# A nanobody against a Penaeus MSS4-like protein

The target was a putative MSS4-like guanine nucleotide exchange factor from Penaeus, and the binder was a nanobody (VHH).

Target sequence: MADTNCLVREGQNSCVVKCIHCESRVLSPQSATFLSQSHALPTPTQPKDQPSPNTEDLGEWWVVDDMFTFDNIGFSHTVGSTKYLVCADCERGPVGWHDNTTKKSYVALARVKHT

Starting nanobody: QVKLEESGGGSVQAGGSLRLSCAASGHTSSRYEMGWFRQVPGKEREGVARIYSSDGSTWYADSVRDRFTISQDNAKNTVYLQMNSLKLEDTAIYYCTLKALDDDDIIVLKRVWGQGTQVTVSS

A model of the two together, with the target as the first chain:
């Protein structure tokens, strides 16, 4: 369980961000900006043969301005103007989303581990 | 496929200098970052210095700023870390790293690690 006050220092992540399943390093300290904003993200488990994914609204994000900032990250197929972020090593996710228009990436605090 | 070979580690007295080298092979991307992390036993690896292929810009951790200098050769396949005014707390295993984006199709971005080289600073 992450306490947001402990995780944010001067608007940035104070801790290493990792995949919760395999502990792959996603972001180094002080590499992303905290954002409080509601945005829907697909749930990790999706029903087969459904025309659209089940989603959940998440409210806290690490904003990454340049994909090159990530230590390890994977990208899904584009859906509209969005790519979804997955763990580079175990491929689980989505852990966030990428806006093809702004080129910004958003990692959900609720979908990652902080150490 | 990507291979990183570090060299230059060793022991030195506080106040001394060492120069680390790392040669990269097996990647063809025009956009990459090379650099160094270090690790003290029981702690997370921490970034030390980075150099970016796009413009040659550099980044340094606050703890090493003005003492360490990262550079690369003209062929851009070898990076160097000049470490001056070494302190006891610089003792660590130093890892060369590479991170590259495929120019055509970016599906996965991974940081590649070298095997590590020990730097020991004594009083």
């Amino acid at each position: 369980m992450a306490d947001t006050n402990c995780l944010v220092r001067e608007g940035q992540n104070s801790c290493v961000v990792k995949c919760i399943h395999c502990e792959s390093r996603v972001l180094s300290p002080q590499s992303a900006t905290f954002l409080s904003q509601s945005h829907a993200l697909p749930t990790p488990t999706q029903p087969k043969d459904q025309p659209s994914p089940n989603t959940e609204d998440l409210g806290e994000w690490w904003v990454v301005d340049d994909m090159f900032t990530f230590d390890n990250i994977g990208f899904s197929h584009t859906v509209g103007s969005t790519k979804y972020l997955v763990c580079a090593d175990c491929e689980r996710g989505p852990v966030g989303w990428h806006d093809n228009t702004t080129k910004k990436s958003y990692v959900a605090l609720a979908r990652v581990k902080h150490t | 496929q990507v291979k990183l070979e570090e060299s230059g580690g060793g022991s030195v007295q506080a106040g001394g200098s060492l120069r680390l080298s790392c040669a990269a092979s097996g990647h063809t991307s025009s956009r990459y970052e090379m650099g160094w992390f270090r690790q003290v036993p029981g702690k997370e690896r921490e970034g030390v210095a980075r150099i970016y292929s796009s413009d040659g810009s550099t980044w340094y951790a606050d703890s090493v700023r003005d003492r360490f200098t990262i550079s690369q050769d003209n062929a851009k396949n070898t990076v160097y870390l000049q470490m001056n005014s070494l302190k006891l707390e610089d003792t660590a295993i130093y890892y060369c790293t590479l991170k590259a984006l495929d120019d055509d199709d970016i599906i996965v971005l991974k940081r590649v690690w070298g095997q590590g080289t020990q730097v020991t600073v004594s009083s």

The site centered on target residues D66 to H77, which included a short helix (M67 to T69) and a strand (N72 to F75), with A88 and D89 in a nearby loop. Numbering ran sequentially along each chain, without an antibody scheme. Every structure was predicted, and every statement about binding was inferred from those models rather than measured. Each mutant was built on, and compared with, the incumbent, the best design so far.

## The CDRs around the target helix and strand

The first mutant combined Y32F, R50H, L101W and L109G. Binder Y32 and R50 had grazed target F68 and S28, respectively. In CDR3, L101 had rested on target F68, while L109 had packed against target F68 and F70 and shared a backbone hydrogen bond with I73. Predicted affinity was far lower, and no reliable pose emerged. Removing the leucine at 109 may have left a hydrophobic gap, but no replacement could be blamed alone.

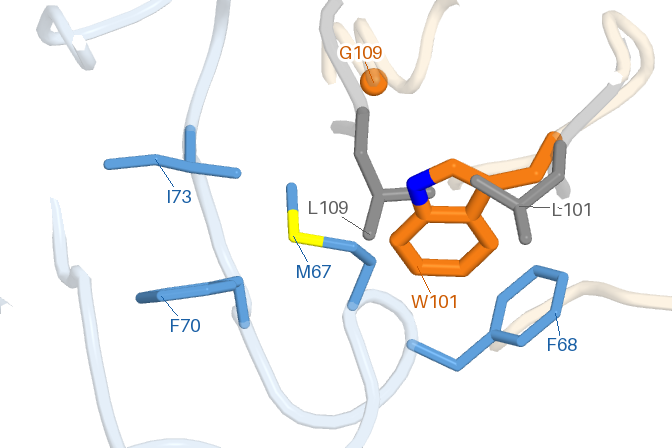
Binder L109G and L101W near target M67, F68, F70 and I73, with old side chains gray, new ones orange and target residues blue. Only one of the repeated predictions is pictured each time, with dashes for its possible hydrogen bonds; the text follows the consensus of the predictions, so the two can differ.

Next came R31K, R50S, V108W and L109N. Besides changing positions 50 and 109 again, this replaced binder R31, which had formed a salt bridge with target D66 and leaned on F68, and binder V108, which had brushed target I73, G74 and A88. The calculation strongly disfavored the set and could not place the binder with confidence. A polar asparagine facing two phenylalanines was one plausible cause.

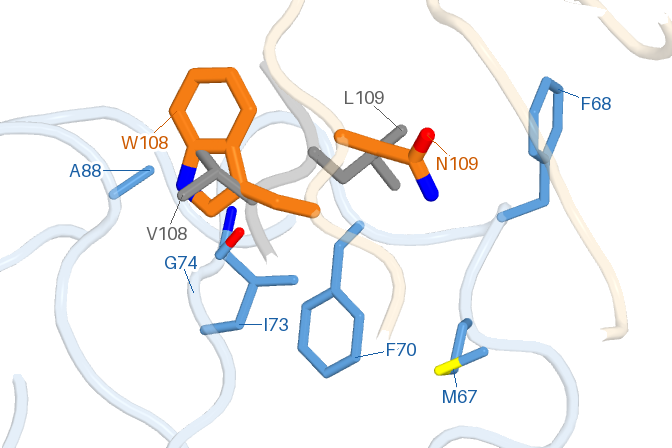
Binder L109N and V108W, overlaid on the earlier pose, with target M67, F68, F70, I73, G74 and A88.

A100R was paired with K110M. Binder A100 had lightly touched target F68, and binder K110 had lain against target A88 while forming a salt bridge with D89. The pair was predicted to be very damaging, leaving the binding mode unresolved. Loss of the salt bridge or crowding by the arginine could have been responsible.

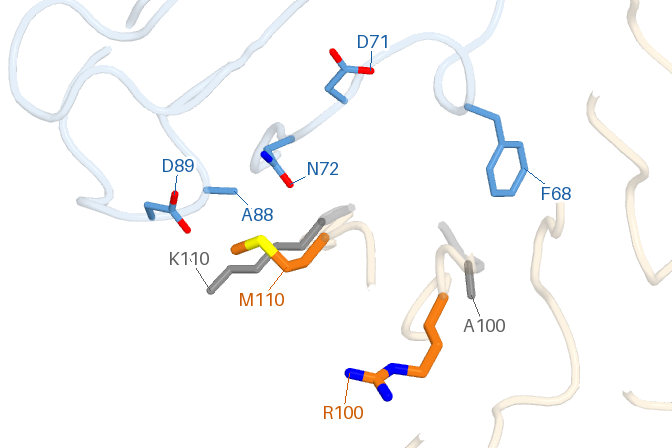
Binder K110M and A100R with target F68, D71, N72, A88 and D89.

## Side chains surrounding target F68

Y52H replaced a CDR2 tyrosine that had packed against target F68. This mutant was predicted to bind worse. Histidine still met F68, but binder R111 stopped packing against target D71, and binder E44 traded a hydrogen bond to target T115 for a salt bridge with R25. These scattered shifts offered no clear explanation.

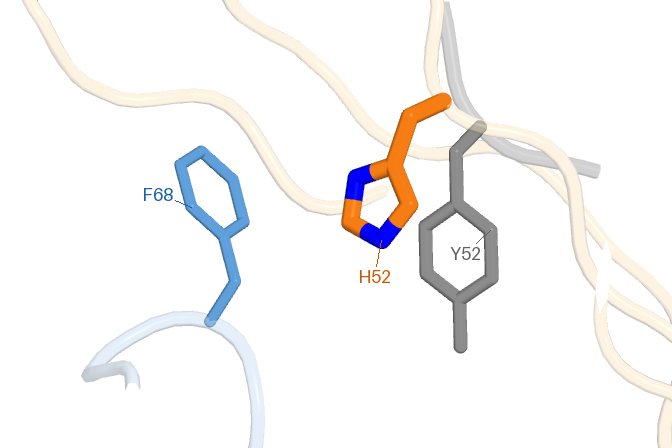
Binder Y52H beside target F68.

R31Y changed the CDR1 arginine that had contacted target D66 and F68. It was computed to be unfavorable, and the pose became uncertain. Tyrosine cannot form a salt bridge with aspartate, which may have mattered in the starting design.

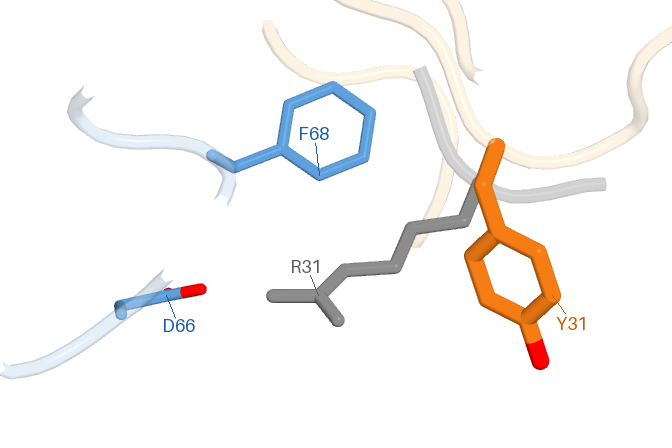
Binder R31Y beside target D66 and F68.

K99Y replaced a CDR3 lysine that had lain against target F68 and hydrogen-bonded to the backbone of F68 and F70. The mutant was predicted to bind much worse and had no dependable pose. A rigid ring was probably too bulky for a space that had held a slender chain.

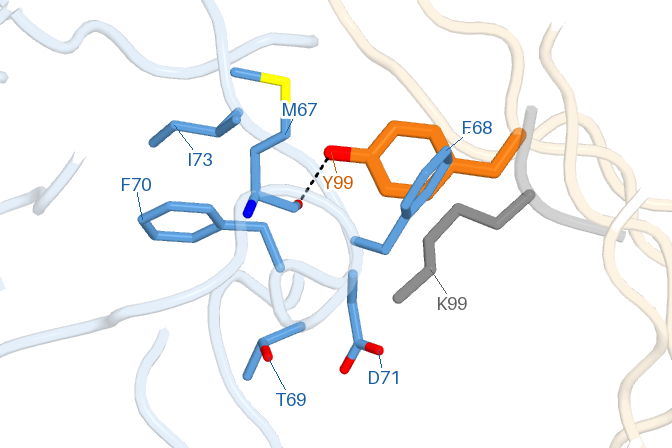
Binder K99Y with target M67 to D71 and I73.

## CDR3 along the target strand and helix

V108P altered the binder valine that had skimmed target I73, G74 and A88. Predicted affinity was lower, with no convincing placement. Binder I107 and V108's other neighbor, L109, had made backbone hydrogen bonds to target F75 and I73, so proline may have distorted this strand pairing.

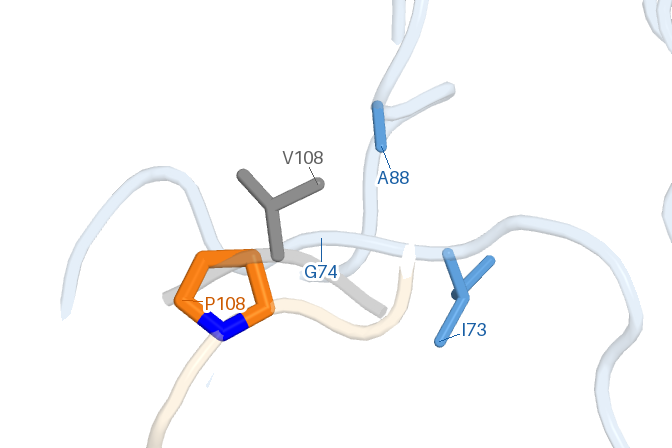
Binder V108P with target I73, G74 and A88.

K99R and V108L together changed the lysine bonded to the backbone of target F68 and F70 and the valine beside the target strand. They were strongly disfavored by the calculation, which found no trustworthy complex. Arginine kept the positive charge, so its broader tip or the shape of leucine may have been the obstacle.

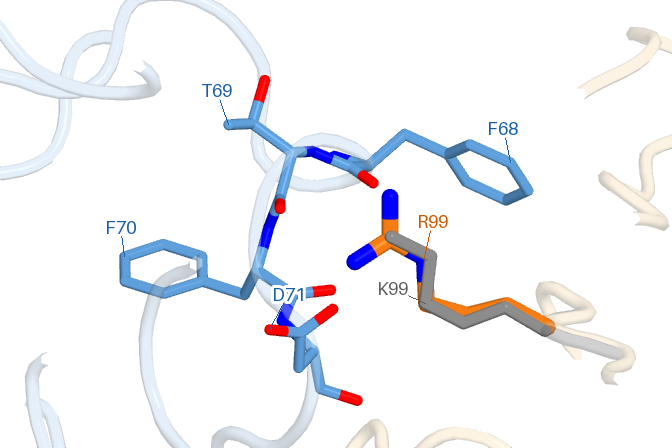
Binder K99R, overlaid on the earlier pose, with target F68 to D71.

V108I added one carbon to the same valine near target I73, G74 and A88. It was predicted to be advantageous, and this mutant replaced the starting design as the incumbent. Isoleucine touched those residues just as lightly, but binder D105 gained packing against target H77 and hydrogen bonds to T78. A larger side chain that remained beta-branched, a shape that suits strands, may have helped seat the loop.

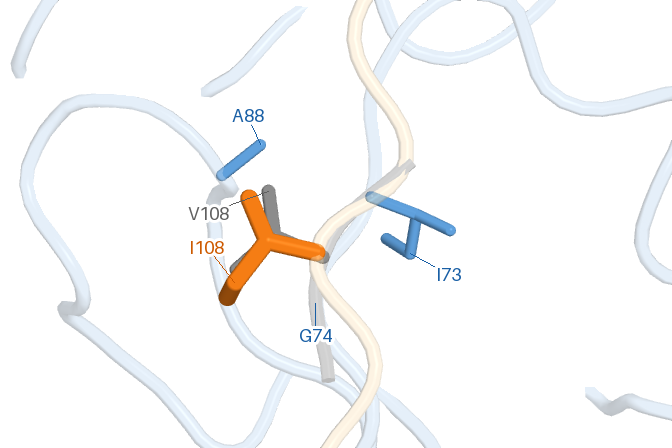
Binder V108I with target I73, G74 and A88.

K99V and L101I were then made together. Binder K99 had kept its hydrogen bonds to the target backbone and packed against F68 and D71, while binder L101 had rested on target M67 and F68. Predicted affinity was higher, and both replacements were carried forward with V108I. Each new side chain packed against target F68. Binder Y52 gained a hydrogen bond to target D66, and binder E44 gained a salt bridge with target R25 and contact with P29, although binder R111 lost its backbone hydrogen bond to target N72. The lysine's hydrogen bonds were apparently dispensable, and compact hydrophobic groups may have suited the phenyl ring better, though neither replacement was tested alone.

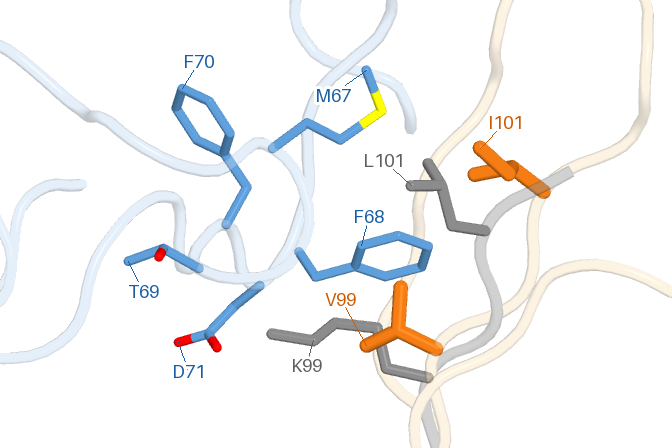
Binder K99V and L101I with target M67 to D71.

## Contacts from target D66 to F75

Y52T removed the tyrosine that now bonded to target D66 and lay against F68. It was predicted to be tolerated, with about the same affinity, and the incumbent stayed. Threonine only grazed F68, binder E33 sat near the like charge of target D66, and binder E44 lost its packing against target P29. A ring at 52 therefore seemed unnecessary in this background.

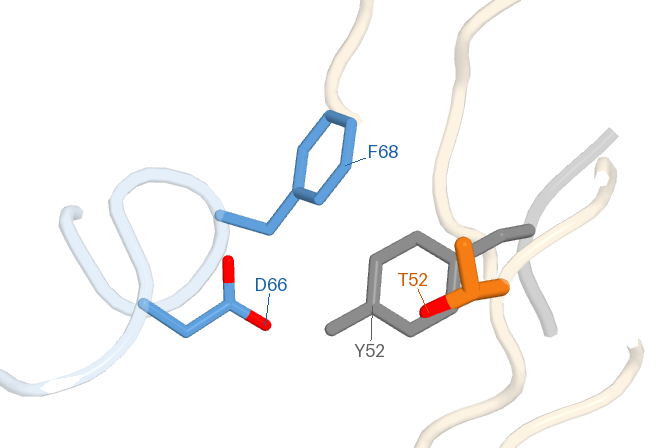
Binder Y52T beside target D66 and F68.

Another mutant carried R31P, Y32R, Y52W and I101P. Binder R31 and Y32 by now only brushed target F68, whereas binder Y52 and I101 packed against it, with Y52 also bonded to target D66. The combination was computed to be highly unfavorable and yielded no reliable pose. Two prolines could have reshaped the loops around F68, but the individual effects were unknown.

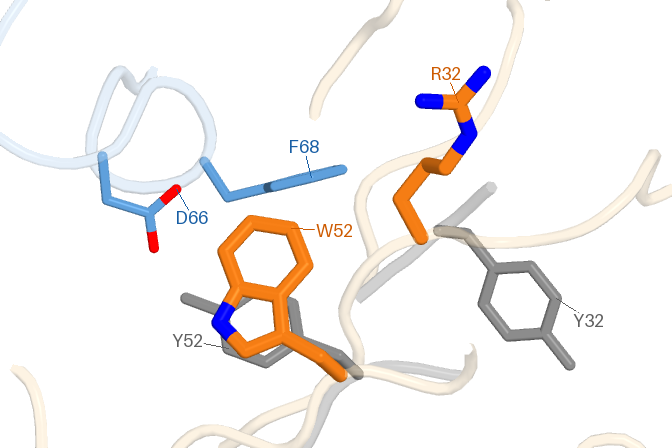
Binder Y52W and Y32R, overlaid on the earlier pose, with target D66 and F68.

Y52R came with D103E. The tyrosine had contacted target D66 and F68, while binder D103 had no consistent target partner. The mutant was predicted to bind worse. Arginine formed a salt bridge with target D66 and still packed against F68, but binder E33 came close to that same aspartate. Repulsion between the two acids may have offset the new bridge.

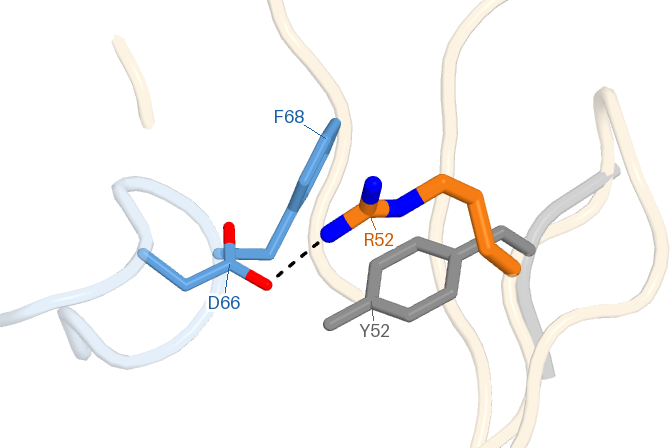
Binder Y52R beside target D66 and F68.

Y52F and V99M changed two residues that had packed against target F68, the tyrosine also bonding to D66. The calculation disfavored them. Both new residues met F68, and methionine reached target D71, but the hydrogen bond to D66 was gone. Binder L109 shifted from target F70 to F75, binder I108 packed against target A88, and binder R111 regained its bond to target N72. Since Y52T had given up the D66 bond without apparent cost, the longer chain at 99 was the likelier cause.

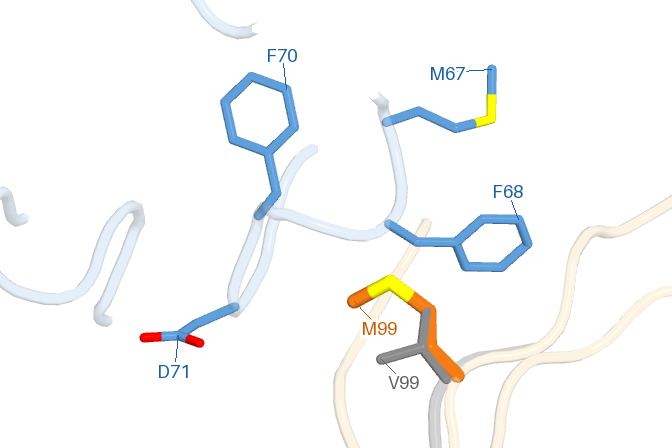
Binder V99M with target M67, F68, F70 and D71.

R31G was combined with R111Y. Binder R31 had only marginal contact with target F68. Binder R111 had held target D71 through packing, a salt bridge and a backbone hydrogen bond, and had also bonded to the backbone of F68 and F70. Predicted affinity was much lower, and the binder's position was uncertain. Losing the polar network of R111 was the most plausible reason, although glycine might also have loosened CDR1.

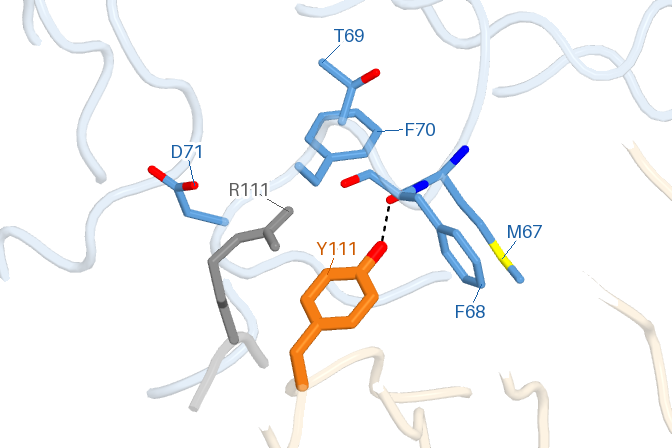
Binder R111Y with target M67 to D71.

V99F put an aromatic ring in place of the valine resting on target F68. It was predicted to be severely damaging, with no credible pose. Together with K99Y, this suggested that position 99 lacked room for a ring.

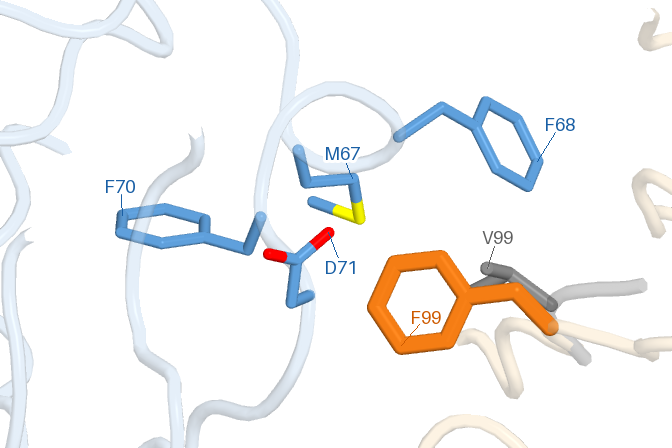
Binder V99F with target M67, F68, F70 and D71.

Y52R and D103E were also combined with D102Y and L109V. Binder Y52 had contacted target D66 and F68, and neither binder aspartate had a steady target partner. Binder L109 had packed against target M67 and F70 and paired with the backbone of I73. This mutant was favored by the calculation and became the incumbent.

Binder V109 kept the leucine's contacts and added packing against target I73 and F75, while binder I106 and I108 settled against target S76 and A88, respectively. Binder R52 again bridged to target D66, with binder E33 nearby. Binder E44 lost contacts with target V16 and R25, and binder D105 no longer packed against target H77. Because Y52R with D103E had been unfavorable, the gain presumably came from adding L109V, D102Y or both. The contacts pointed toward valine, since binder Y102, like E103, made no lasting contact with the target.

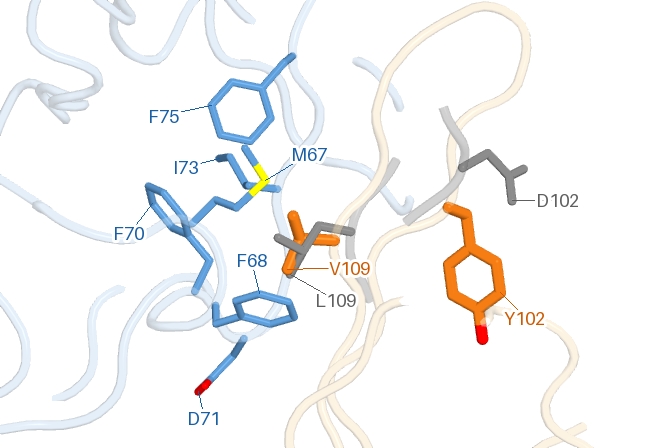
Binder L109V and D102Y with target M67, F68, F70, D71, I73 and F75.

## The whole interface

The best design carried Y52R, K99V, L101I, D102Y, D103E, V108I and L109V. It was predicted to bind far better than the starting nanobody, with a confidently modelled interface.

Final nanobody: QVKLEESGGGSVQAGGSLRLSCAASGHTSSRYEMGWFRQVPGKEREGVARIRSSDGSTWYADSVRDRFTISQDNAKNTVYLQMNSLKLEDTAIYYCTLVAIYEDDIIIVKRVWGQGTQVTVSS

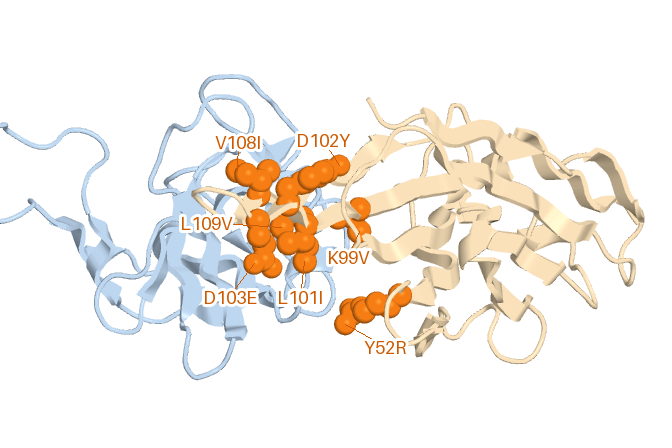
The final complex, with the target pale blue, the binder pale orange and side chains that differ from the start as orange spheres.

The predictions favored a CDR3 that paired its backbone with the target, with binder positions 107, 109 and 111 bonded to target F75, I73 and D71. Beta-branched hydrophobic residues suited this stretch, as in binder I107, I108 and V109, and compact aliphatic side chains at binder 99 and 101 suited target F68. Positive charges at binder 110 and 111 matched target D89 and D71. Binder position 52 tolerated threonine, and a salt bridge there did not ensure higher predicted affinity.

The calculations argued most directly against aromatic rings at binder 99 and proline at 108 and, in the starting design, against tyrosine at 31 and histidine at 52. Glycine or asparagine at 109 and loss of the charge at 110 or 111 also appeared worth avoiding, although that evidence came only from mutants with more than one replacement.